# Antibody variants against an arginine-rich face of a UPF0102 protein

The antibody Fv covered a strongly basic surface of the UPF0102 protein SAMN05421880_10498, from Pseudomonadota. A strand and its adjoining loop presented two arginines, a cysteine and a phenylalanine. Beside them, a helical stretch added two more arginines, a lysine, a histidine and a few uncharged side chains.

Target sequence: MKGSDAEHLAAQFLQRQHLILIEKNYRCRFGEIDLIMRDDTVLVFVEVRMRSNNSFGGAAASITTTKQGKLIRAARHYLIQLNVVPACRFDVVLLTGTHNPEIRWIKNAFGE

Starting design: VH: QITLKESGPTLVKPTQTLTLTCTVSGFSLTSHQVHWIRQPPGKALEWLGVILSLGKKFYNAAFMSRLTITKDNSKNQVVLTMNNMDPVDTATYYCARDDQKTGIIVYWGQGTLVTVSS VL: DIQMTQSPSSLSASVGDRVTITCKASQDISYELAWYQQKPGKAPKLLIYDASKRQTGVPDRFSGSGYGTDFTFTISSLQPEDIATYFCQQNYGTSMTFGQGTKLEIK

The predicted pose of the binder on its target:
Amino acid sequence: MKGSDAEHLAAQFLQRQHLILIEKNYRCRFGEIDLIMRDDTVLVFVEVRMRSNNSFGGAAASITTTKQGKLIRAARHYLIQLNVVPACRFDVVLLTGTHNPEIRWIKNAFGE
Amino acid sequence: QITLKESGPTLVKPTQTLTLTCTVSGFSLTSHQVHWIRQPPGKALEWLGVILSLGKKFYNAAFMSRLTITKDNSKNQVVLTMNNMDPVDTATYYCARDDQKTGIIVYWGQGTLVTVSS
Amino acid sequence: DIQMTQSPSSLSASVGDRVTITCKASQDISYELAWYQQKPGKAPKLLIYDASKRQTGVPDRFSGSGYGTDFTFTISSLQPEDIATYFCQQNYGTSMTFGQGTKLEIK
Repeated sequence: MKGSDAEHLAAQFLQRQHLILIEKNYRCRFGEIDLIMRDDTVLVFVEVRMRSNNSFGGAAASITTTKQGKLIRAARHYLIQLNVVPACRFDVVLLTGTHNPEIRWIKNAFGE
Repeated sequence: QITLKESGPTLVKPTQTLTLTCTVSGFSLTSHQVHWIRQPPGKALEWLGVILSLGKKFYNAAFMSRLTITKDNSKNQVVLTMNNMDPVDTATYYCARDDQKTGIIVYWGQGTLVTVSS
Repeated sequence: DIQMTQSPSSLSASVGDRVTITCKASQDISYELAWYQQKPGKAPKLLIYDASKRQTGVPDRFSGSGYGTDFTFTISSLQPEDIATYFCQQNYGTSMTFGQGTKLEIK
């Protein structure tokens, strides 16, 4: 399963959970944000992760300190461009399996 | 070994276009981003802009109307083009690479002095 | 743009002295601040990043601290080879901006 397919599936899943898609694949000099969504008044930065099967879920769902730092900096780069900075959070969507993936949504997976 | 080297003219007349080339070695432009920074004699450094690994560009607003950054990944070259040069644009021009983890500039070229004079 | 105000603009000190240089940001930049050393005719050299972390190979007499808007760079015991201009750089905004520098001389 390609990364772009996983991001598409994650976006569709979150839209069924009533989040609004703002932007895909935001890139800046600090890194990339897979999905930017809105949950009511809250801006949600989403990291999409994939695994093929049977991996230990906890380890696969975890984001390294280095990756968390890059995501936080990229989110800040996005937020600086806004007139009004909303409340925000970081979520993870984990897809397990290649053909019909199981989706796990982890809200507030890490913070500032 | 990571290196960056600036090349191009050292003297430009007012109103002319400056073209500088940064040749990089020891890393790939497909995975790293390169900045242009200048320093007028005796003055503070000025960040000009950056070109990302996938080609997206960000420019300092003060220069964006006359500044273009391009690259050729296969030639390991990043090119700065600056239109309508003026004597106040006399500076040492650097290309530089940041560290992917921190986003802080660590690797600098030696710099090239460009003088803008009649 | 985020303005970086550095002080003093110049400083004269003796070998062995403790030297302190400050930078103030025009807005909260968290810990996103670097300190560079630049000798005449040379490219800048990174000393401190993320306000307080020493770059690899930098002697431990160089240190930094601060968070938010107020940042301090310290040389604990000045050495003759430390003659240079020192400046800060914010890495928080979409553009980078640099302090105007502090020229350090030995008495």

Residues were numbered sequentially along each chain, not by an antibody scheme. All structures and outcomes came from computation, and none was measured in an experiment.

At the start, heavy-chain CDR-H2 lay against target R27, C28 and R29. Light-chain CDR-L3 also gathered around R29, while light-chain E32 and D50 formed salt bridges with the helical arginines.

## 1. Heavy-chain F58Y

Heavy-chain F58Y was predicted to weaken binding sharply relative to the start. The CDR-H2 phenylalanine had rested against target C28 and H77. An added hydroxyl may have been hard to accommodate there, but the candidate could not be placed reliably enough to tell.

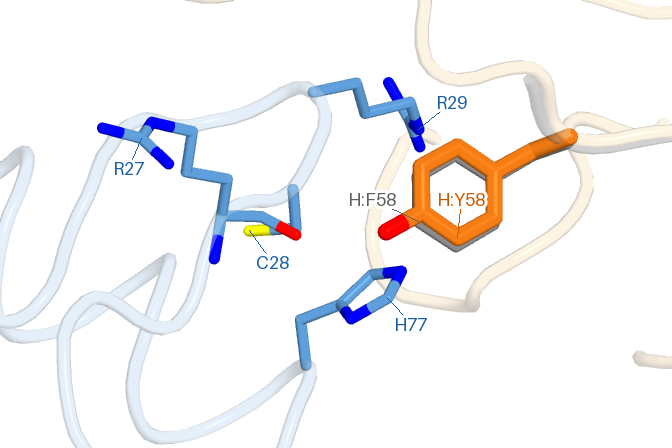
Heavy-chain F58Y is laid onto the earlier pose near target R27, C28, R29 and H77, with the old side chain gray, the new one orange and target residues blue. Only one of the repeated predictions is pictured each time, with dashes for its possible hydrogen bonds; a bond that most other predictions lack is treated as absent in the text.

## 2. Light-chain Y31K

Light-chain Y31K, in CDR-L1, greatly weakened predicted binding. The tyrosine had only grazed target R73. A lysine might have been repelled by that arginine, although the modelled complex was too uncertain to show it.

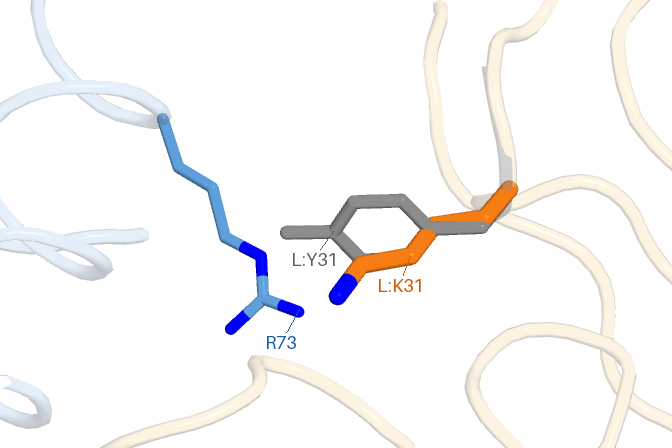
Light-chain Y31K is overlaid on the earlier pose beside target R73.

## 3. Light-chain E32D

With light-chain E32D, binding was predicted to weaken. The CDR-L1 glutamate had formed salt bridges with target R73 and R76. Aspartate kept the charge but was one carbon shorter, so reach may have mattered. No dependable structure emerged to check this.

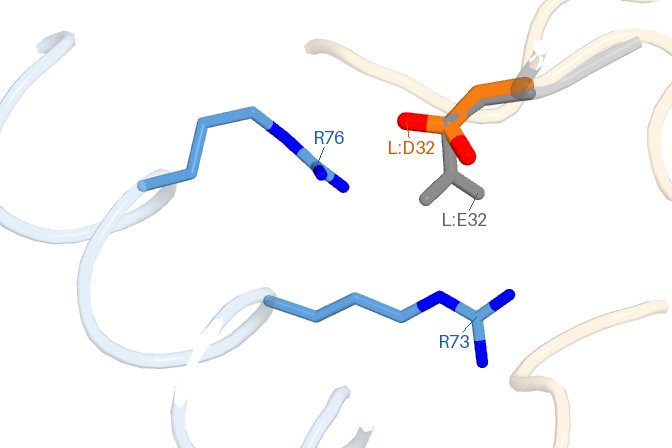
Light-chain E32D is superimposed on the earlier pose with target R73 and R76.

## 4. Light-chain M96W

The candidate carrying light-chain M96W was predicted to bind far more weakly. The flexible CDR-L3 methionine had lain against target R29. A rigid indole plausibly crowded that arginine, though its placement remained unresolved.

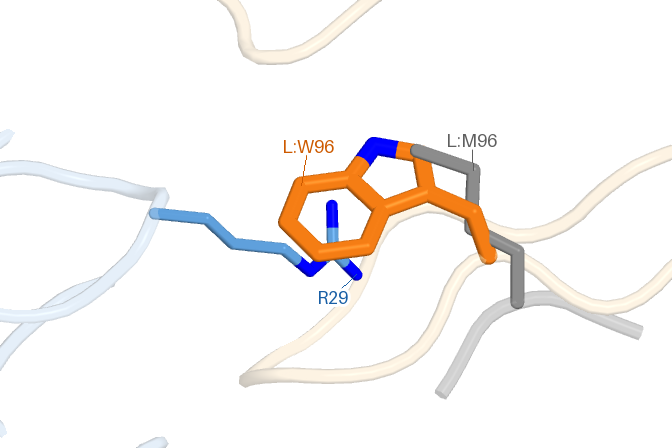
Light-chain M96W is laid onto the earlier pose next to target R29.

## 5. Heavy-chain G103D

Predicted binding weakened steeply with heavy-chain G103D. This CDR-H3 glycine had made only marginal contact with target R29, and the candidate gave no trustworthy pose. The loop may have needed glycine's small size or backbone freedom. The start remained the best design so far.

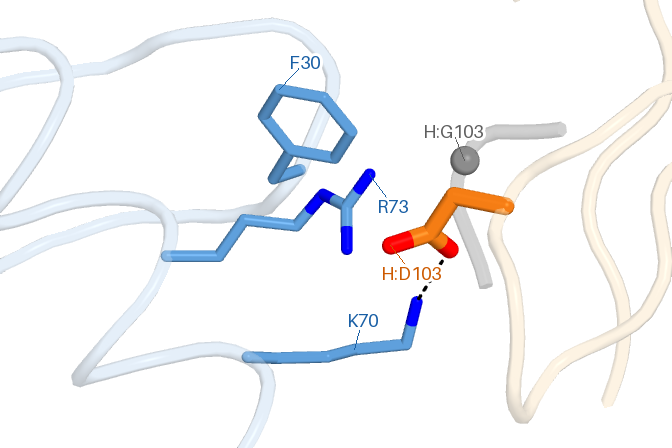
Heavy-chain G103D is shown with target F30, K70 and R73.

## 6. Heavy-chain L54D

Heavy-chain L54D was predicted to strengthen binding. The CDR-H2 leucine had leaned on target R27, whereas aspartate formed a salt bridge with it. A small polar residue probably suited this charged neighbour better than a hydrophobic one. The change was carried forward.

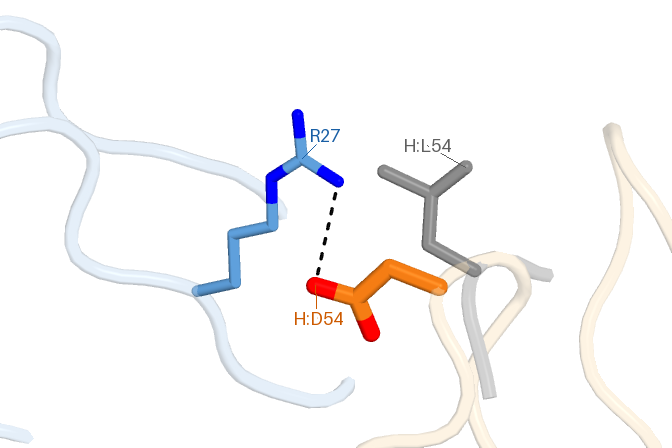
Heavy-chain L54D appears beside target R27.

## 7. Heavy-chain K101W and light-chain Y92V

Together, heavy-chain K101W and light-chain Y92V were predicted to weaken binding severely. The CDR-H3 lysine had touched target T66, while the CDR-L3 tyrosine had lain against target R76 and hydrogen-bonded to it through its own backbone. The new arrangement was uncertain. Added bulk at one site or lost aromatic surface at the other could have been responsible, and neither change was kept.

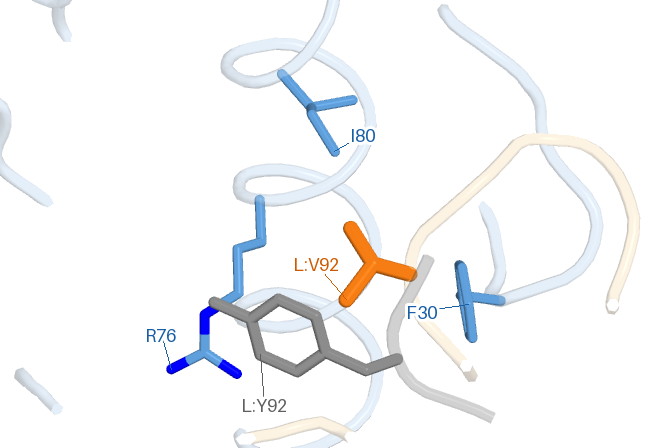
Light-chain Y92V is shown with target F30, R76 and I80.

## 8. Heavy-chain F58E

Binding was predicted to strengthen with heavy-chain F58E. Glutamate preserved the phenylalanine's contact with target C28 and formed hydrogen bonds to target H77 and the backbone of R29. Heavy-chain V50 also settled against R29. The flexible carboxylate apparently satisfied polar groups that a ring could not engage as well. This candidate became the best design so far.

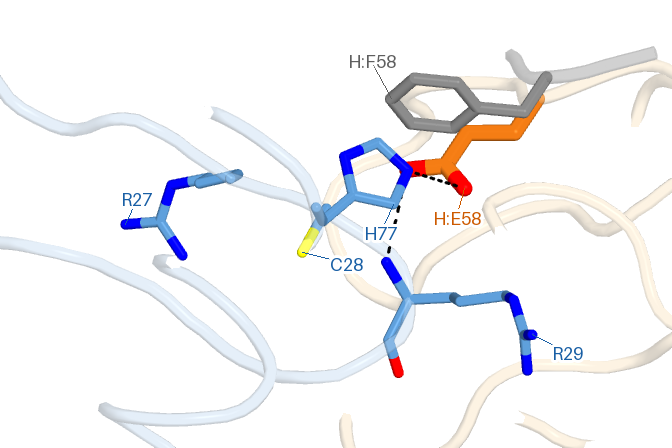
Heavy-chain F58E is drawn among target R27, C28, R29 and H77.

## 9. Heavy-chain K101D and light-chain Y31K

Combining heavy-chain K101D with light-chain Y31K strengthened predicted binding. The aspartate touched target T66 as its predecessor had, and the new light-chain lysine sat near the like charge of target R73. Light-chain N91 gained contact with target F30, while light-chain Y92 lost its backbone hydrogen bond to target R76.

Y31K alone had fared badly in the starting design, so reversing the heavy-chain charge near this basic helix was a plausible source of the gain. However, neither change was tested alone in this background. Both were carried forward.

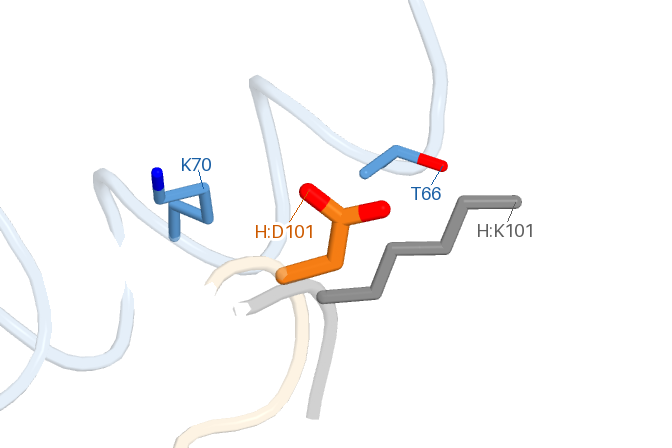
Heavy-chain K101D appears with target T66 and K70.

## 10. Heavy-chain D54S

Heavy-chain D54S left predicted binding about the same. Serine gave up the salt bridge and scarcely reached target R27. The earlier gain at this position may therefore have owed more to replacing leucine with something small and polar than to charge pairing. Aspartate was retained.

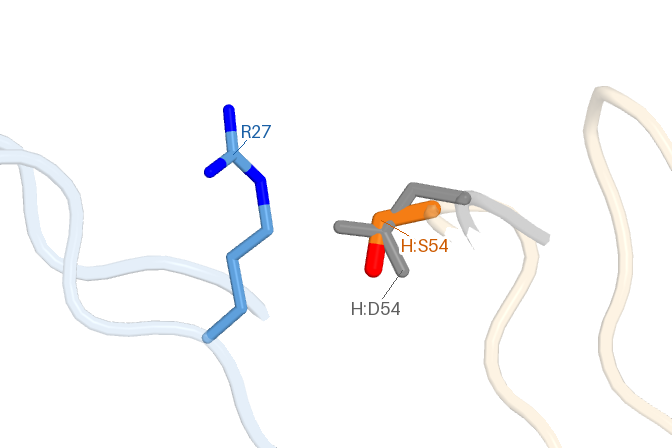
Heavy-chain D54S is drawn next to target R27.

## 11. Light-chain S30A

Predicted binding was essentially unchanged by light-chain S30A. The CDR-L1 serine had brushed target R76, and alanine made no lasting contact, suggesting that the hydroxyl contributed little. The change was not adopted.

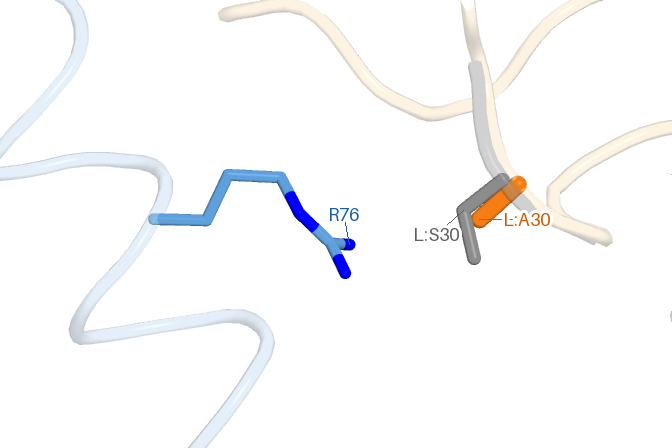
Light-chain S30A is shown near target R76.

## 12. Light-chain S95E

Light-chain S95E made no appreciable difference to predicted binding. Serine and glutamate alike only skimmed target R29 from this CDR-L3 position, so the added charge seemed to find no partner. Serine stayed.

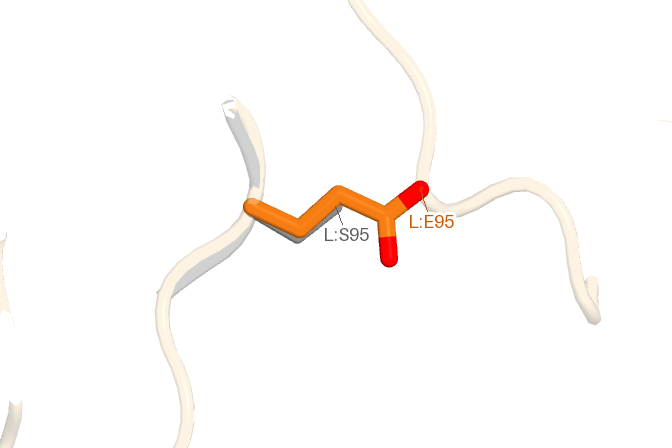
Light-chain S95E is shown with no target residue close enough to be drawn.

## 13. Heavy-chain D101R

Heavy-chain D101R was predicted to weaken binding. Both side chains rested against target T66, so direct contacts did not explain the loss. Longer-range repulsion from the basic helix was a reasonable inference, consistent with candidate 9. Aspartate was kept.

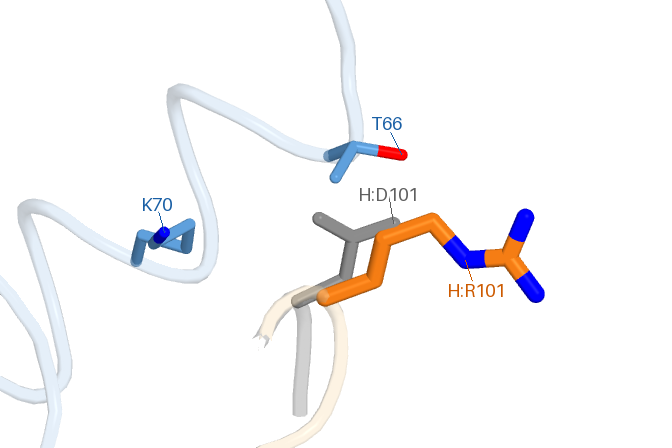
Heavy-chain D101R is drawn with target T66 and K70.

## 14. Heavy-chain E58Y and V106A

The heavy-chain pair E58Y and V106A weakened predicted binding. Tyrosine contacted target R27, C28 and H77 and hydrogen-bonded to the R27 backbone, but glutamate's hydrogen bonds to target R29 and H77 disappeared. Heavy-chain V50 also lost contact with R29. Neither residue at heavy-chain position 106 steadily touched the target, making E58Y the likelier cause, though V106A could have acted indirectly. Both were dropped.

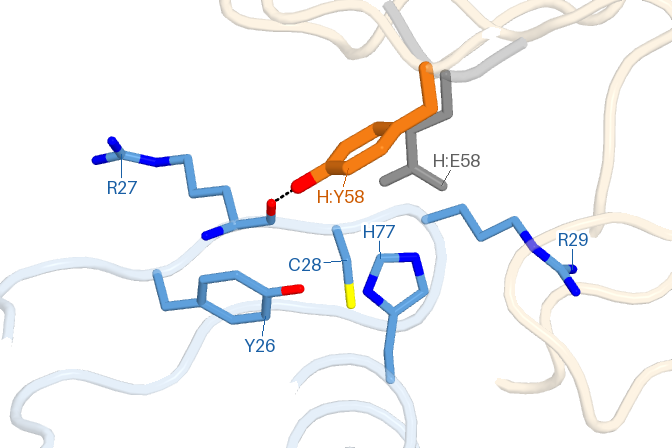
Heavy-chain E58Y appears among target Y26, R27, C28, R29 and H77.

## 15. Heavy-chain T102D

For heavy-chain T102D, the prediction was much weaker binding. The CDR-H3 threonine had lightly touched target F30 and R73. Aspartate also brushed target R29 and K70, yet formed no salt bridge. Heavy-chain D101 gained a backbone hydrogen bond to target K70 but left T66, and light-chain M96 lost contact with target R29. An unpaired charge may have disturbed the surrounding fit, and threonine was retained.

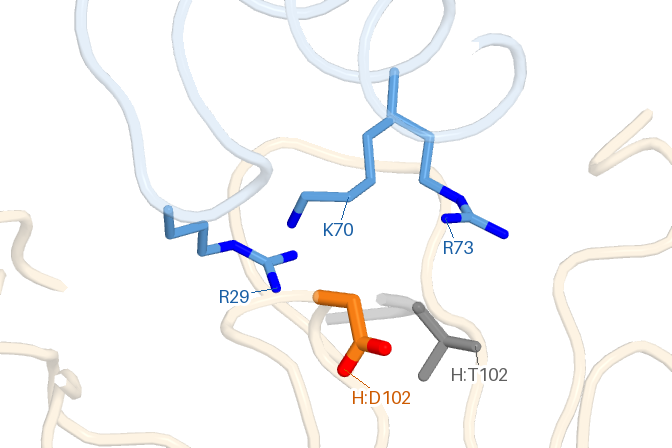
Heavy-chain T102D is shown with target R29, K70 and R73.

## 16. Heavy-chain V50A

Heavy-chain V50A was expected to weaken binding. The CDR-H2 valine had pressed against target R29, whereas alanine made no stable contact. The backbone hydrogen bond from light-chain T94 to R29 vanished too, suggesting that valine helped position the arginine between the chains. Valine stayed.

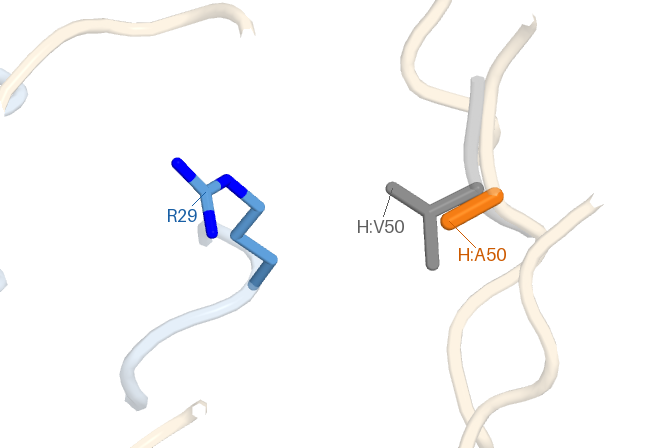
Heavy-chain V50A is drawn beside target R29.

## 17. Light-chain N91V

Light-chain N91V was predicted to weaken binding greatly. The CDR-L3 asparagine had hydrogen-bonded to target R29 and contacted F30, while valine offered only a backbone hydrogen bond to R29. Heavy-chain E58 gained a salt bridge with R29 and heavy-chain T102 met target R73, but heavy-chain V50 lost its contact with R29. The new interactions apparently could not replace the fit around the amide, and the change was discarded.

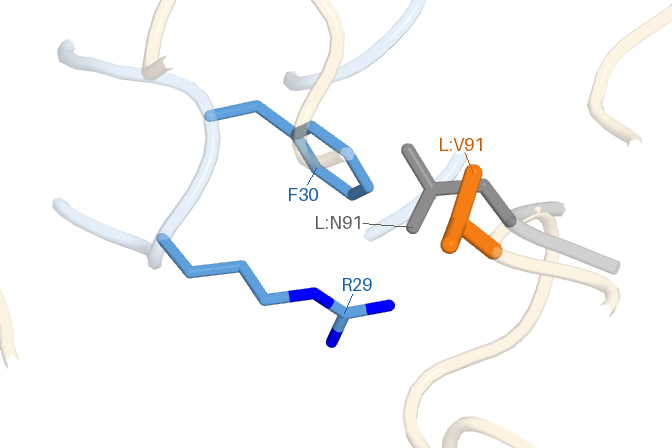
Light-chain N91V appears with target R29 and F30.

## The final design

Candidate 9 was the best overall, carrying heavy-chain L54D, F58E and K101D with light-chain Y31K. It was predicted to bind far more strongly than the start, and its interface was modelled with confidence.

Final design: VH: QITLKESGPTLVKPTQTLTLTCTVSGFSLTSHQVHWIRQPPGKALEWLGVILSDGKKEYNAAFMSRLTITKDNSKNQVVLTMNNMDPVDTATYYCARDDQDTGIIVYWGQGTLVTVSS VL: DIQMTQSPSSLSASVGDRVTITCKASQDISKELAWYQQKPGKAPKLLIYDASKRQTGVPDRFSGSGYGTDFTFTISSLQPEDIATYFCQQNYGTSMTFGQGTKLEIK

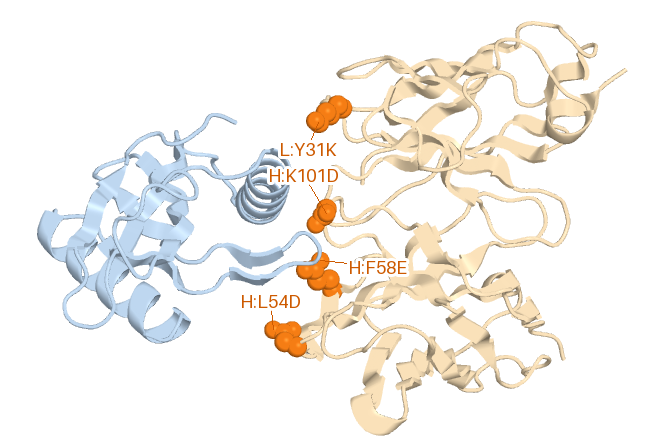
The whole final complex is shown with the target pale blue, the binder pale orange and the side chains that differ from the start as orange spheres.

## What this target wanted from a binder

The predictions favored a close fit around target R29, built from heavy-chain Q33 and V50, light-chain N91 and M96, and the backbones of light-chain G93 and T94. Moderate hydrophobic bulk suited heavy-chain 50 and light-chain 96, and an amide suited light-chain 91.

They also favored well-placed acids: glutamate at heavy-chain 58 for target H77 and the R29 backbone, glutamate at light-chain 32 for target R73 and R76, and aspartate over arginine at heavy-chain 101. Facing target R27, heavy-chain 54 did about equally well with aspartate or serine. Light-chain D50 and Y92 also held the helix, though neither was varied alone.

Negative charge was not useful everywhere, despite the basic surface. The predictions argued against aspartate at heavy-chain 102 or 103, aromatic rings at heavy-chain 58, a shorter acid at light-chain 32, and either crowding or hollowing out the pocket for target R29.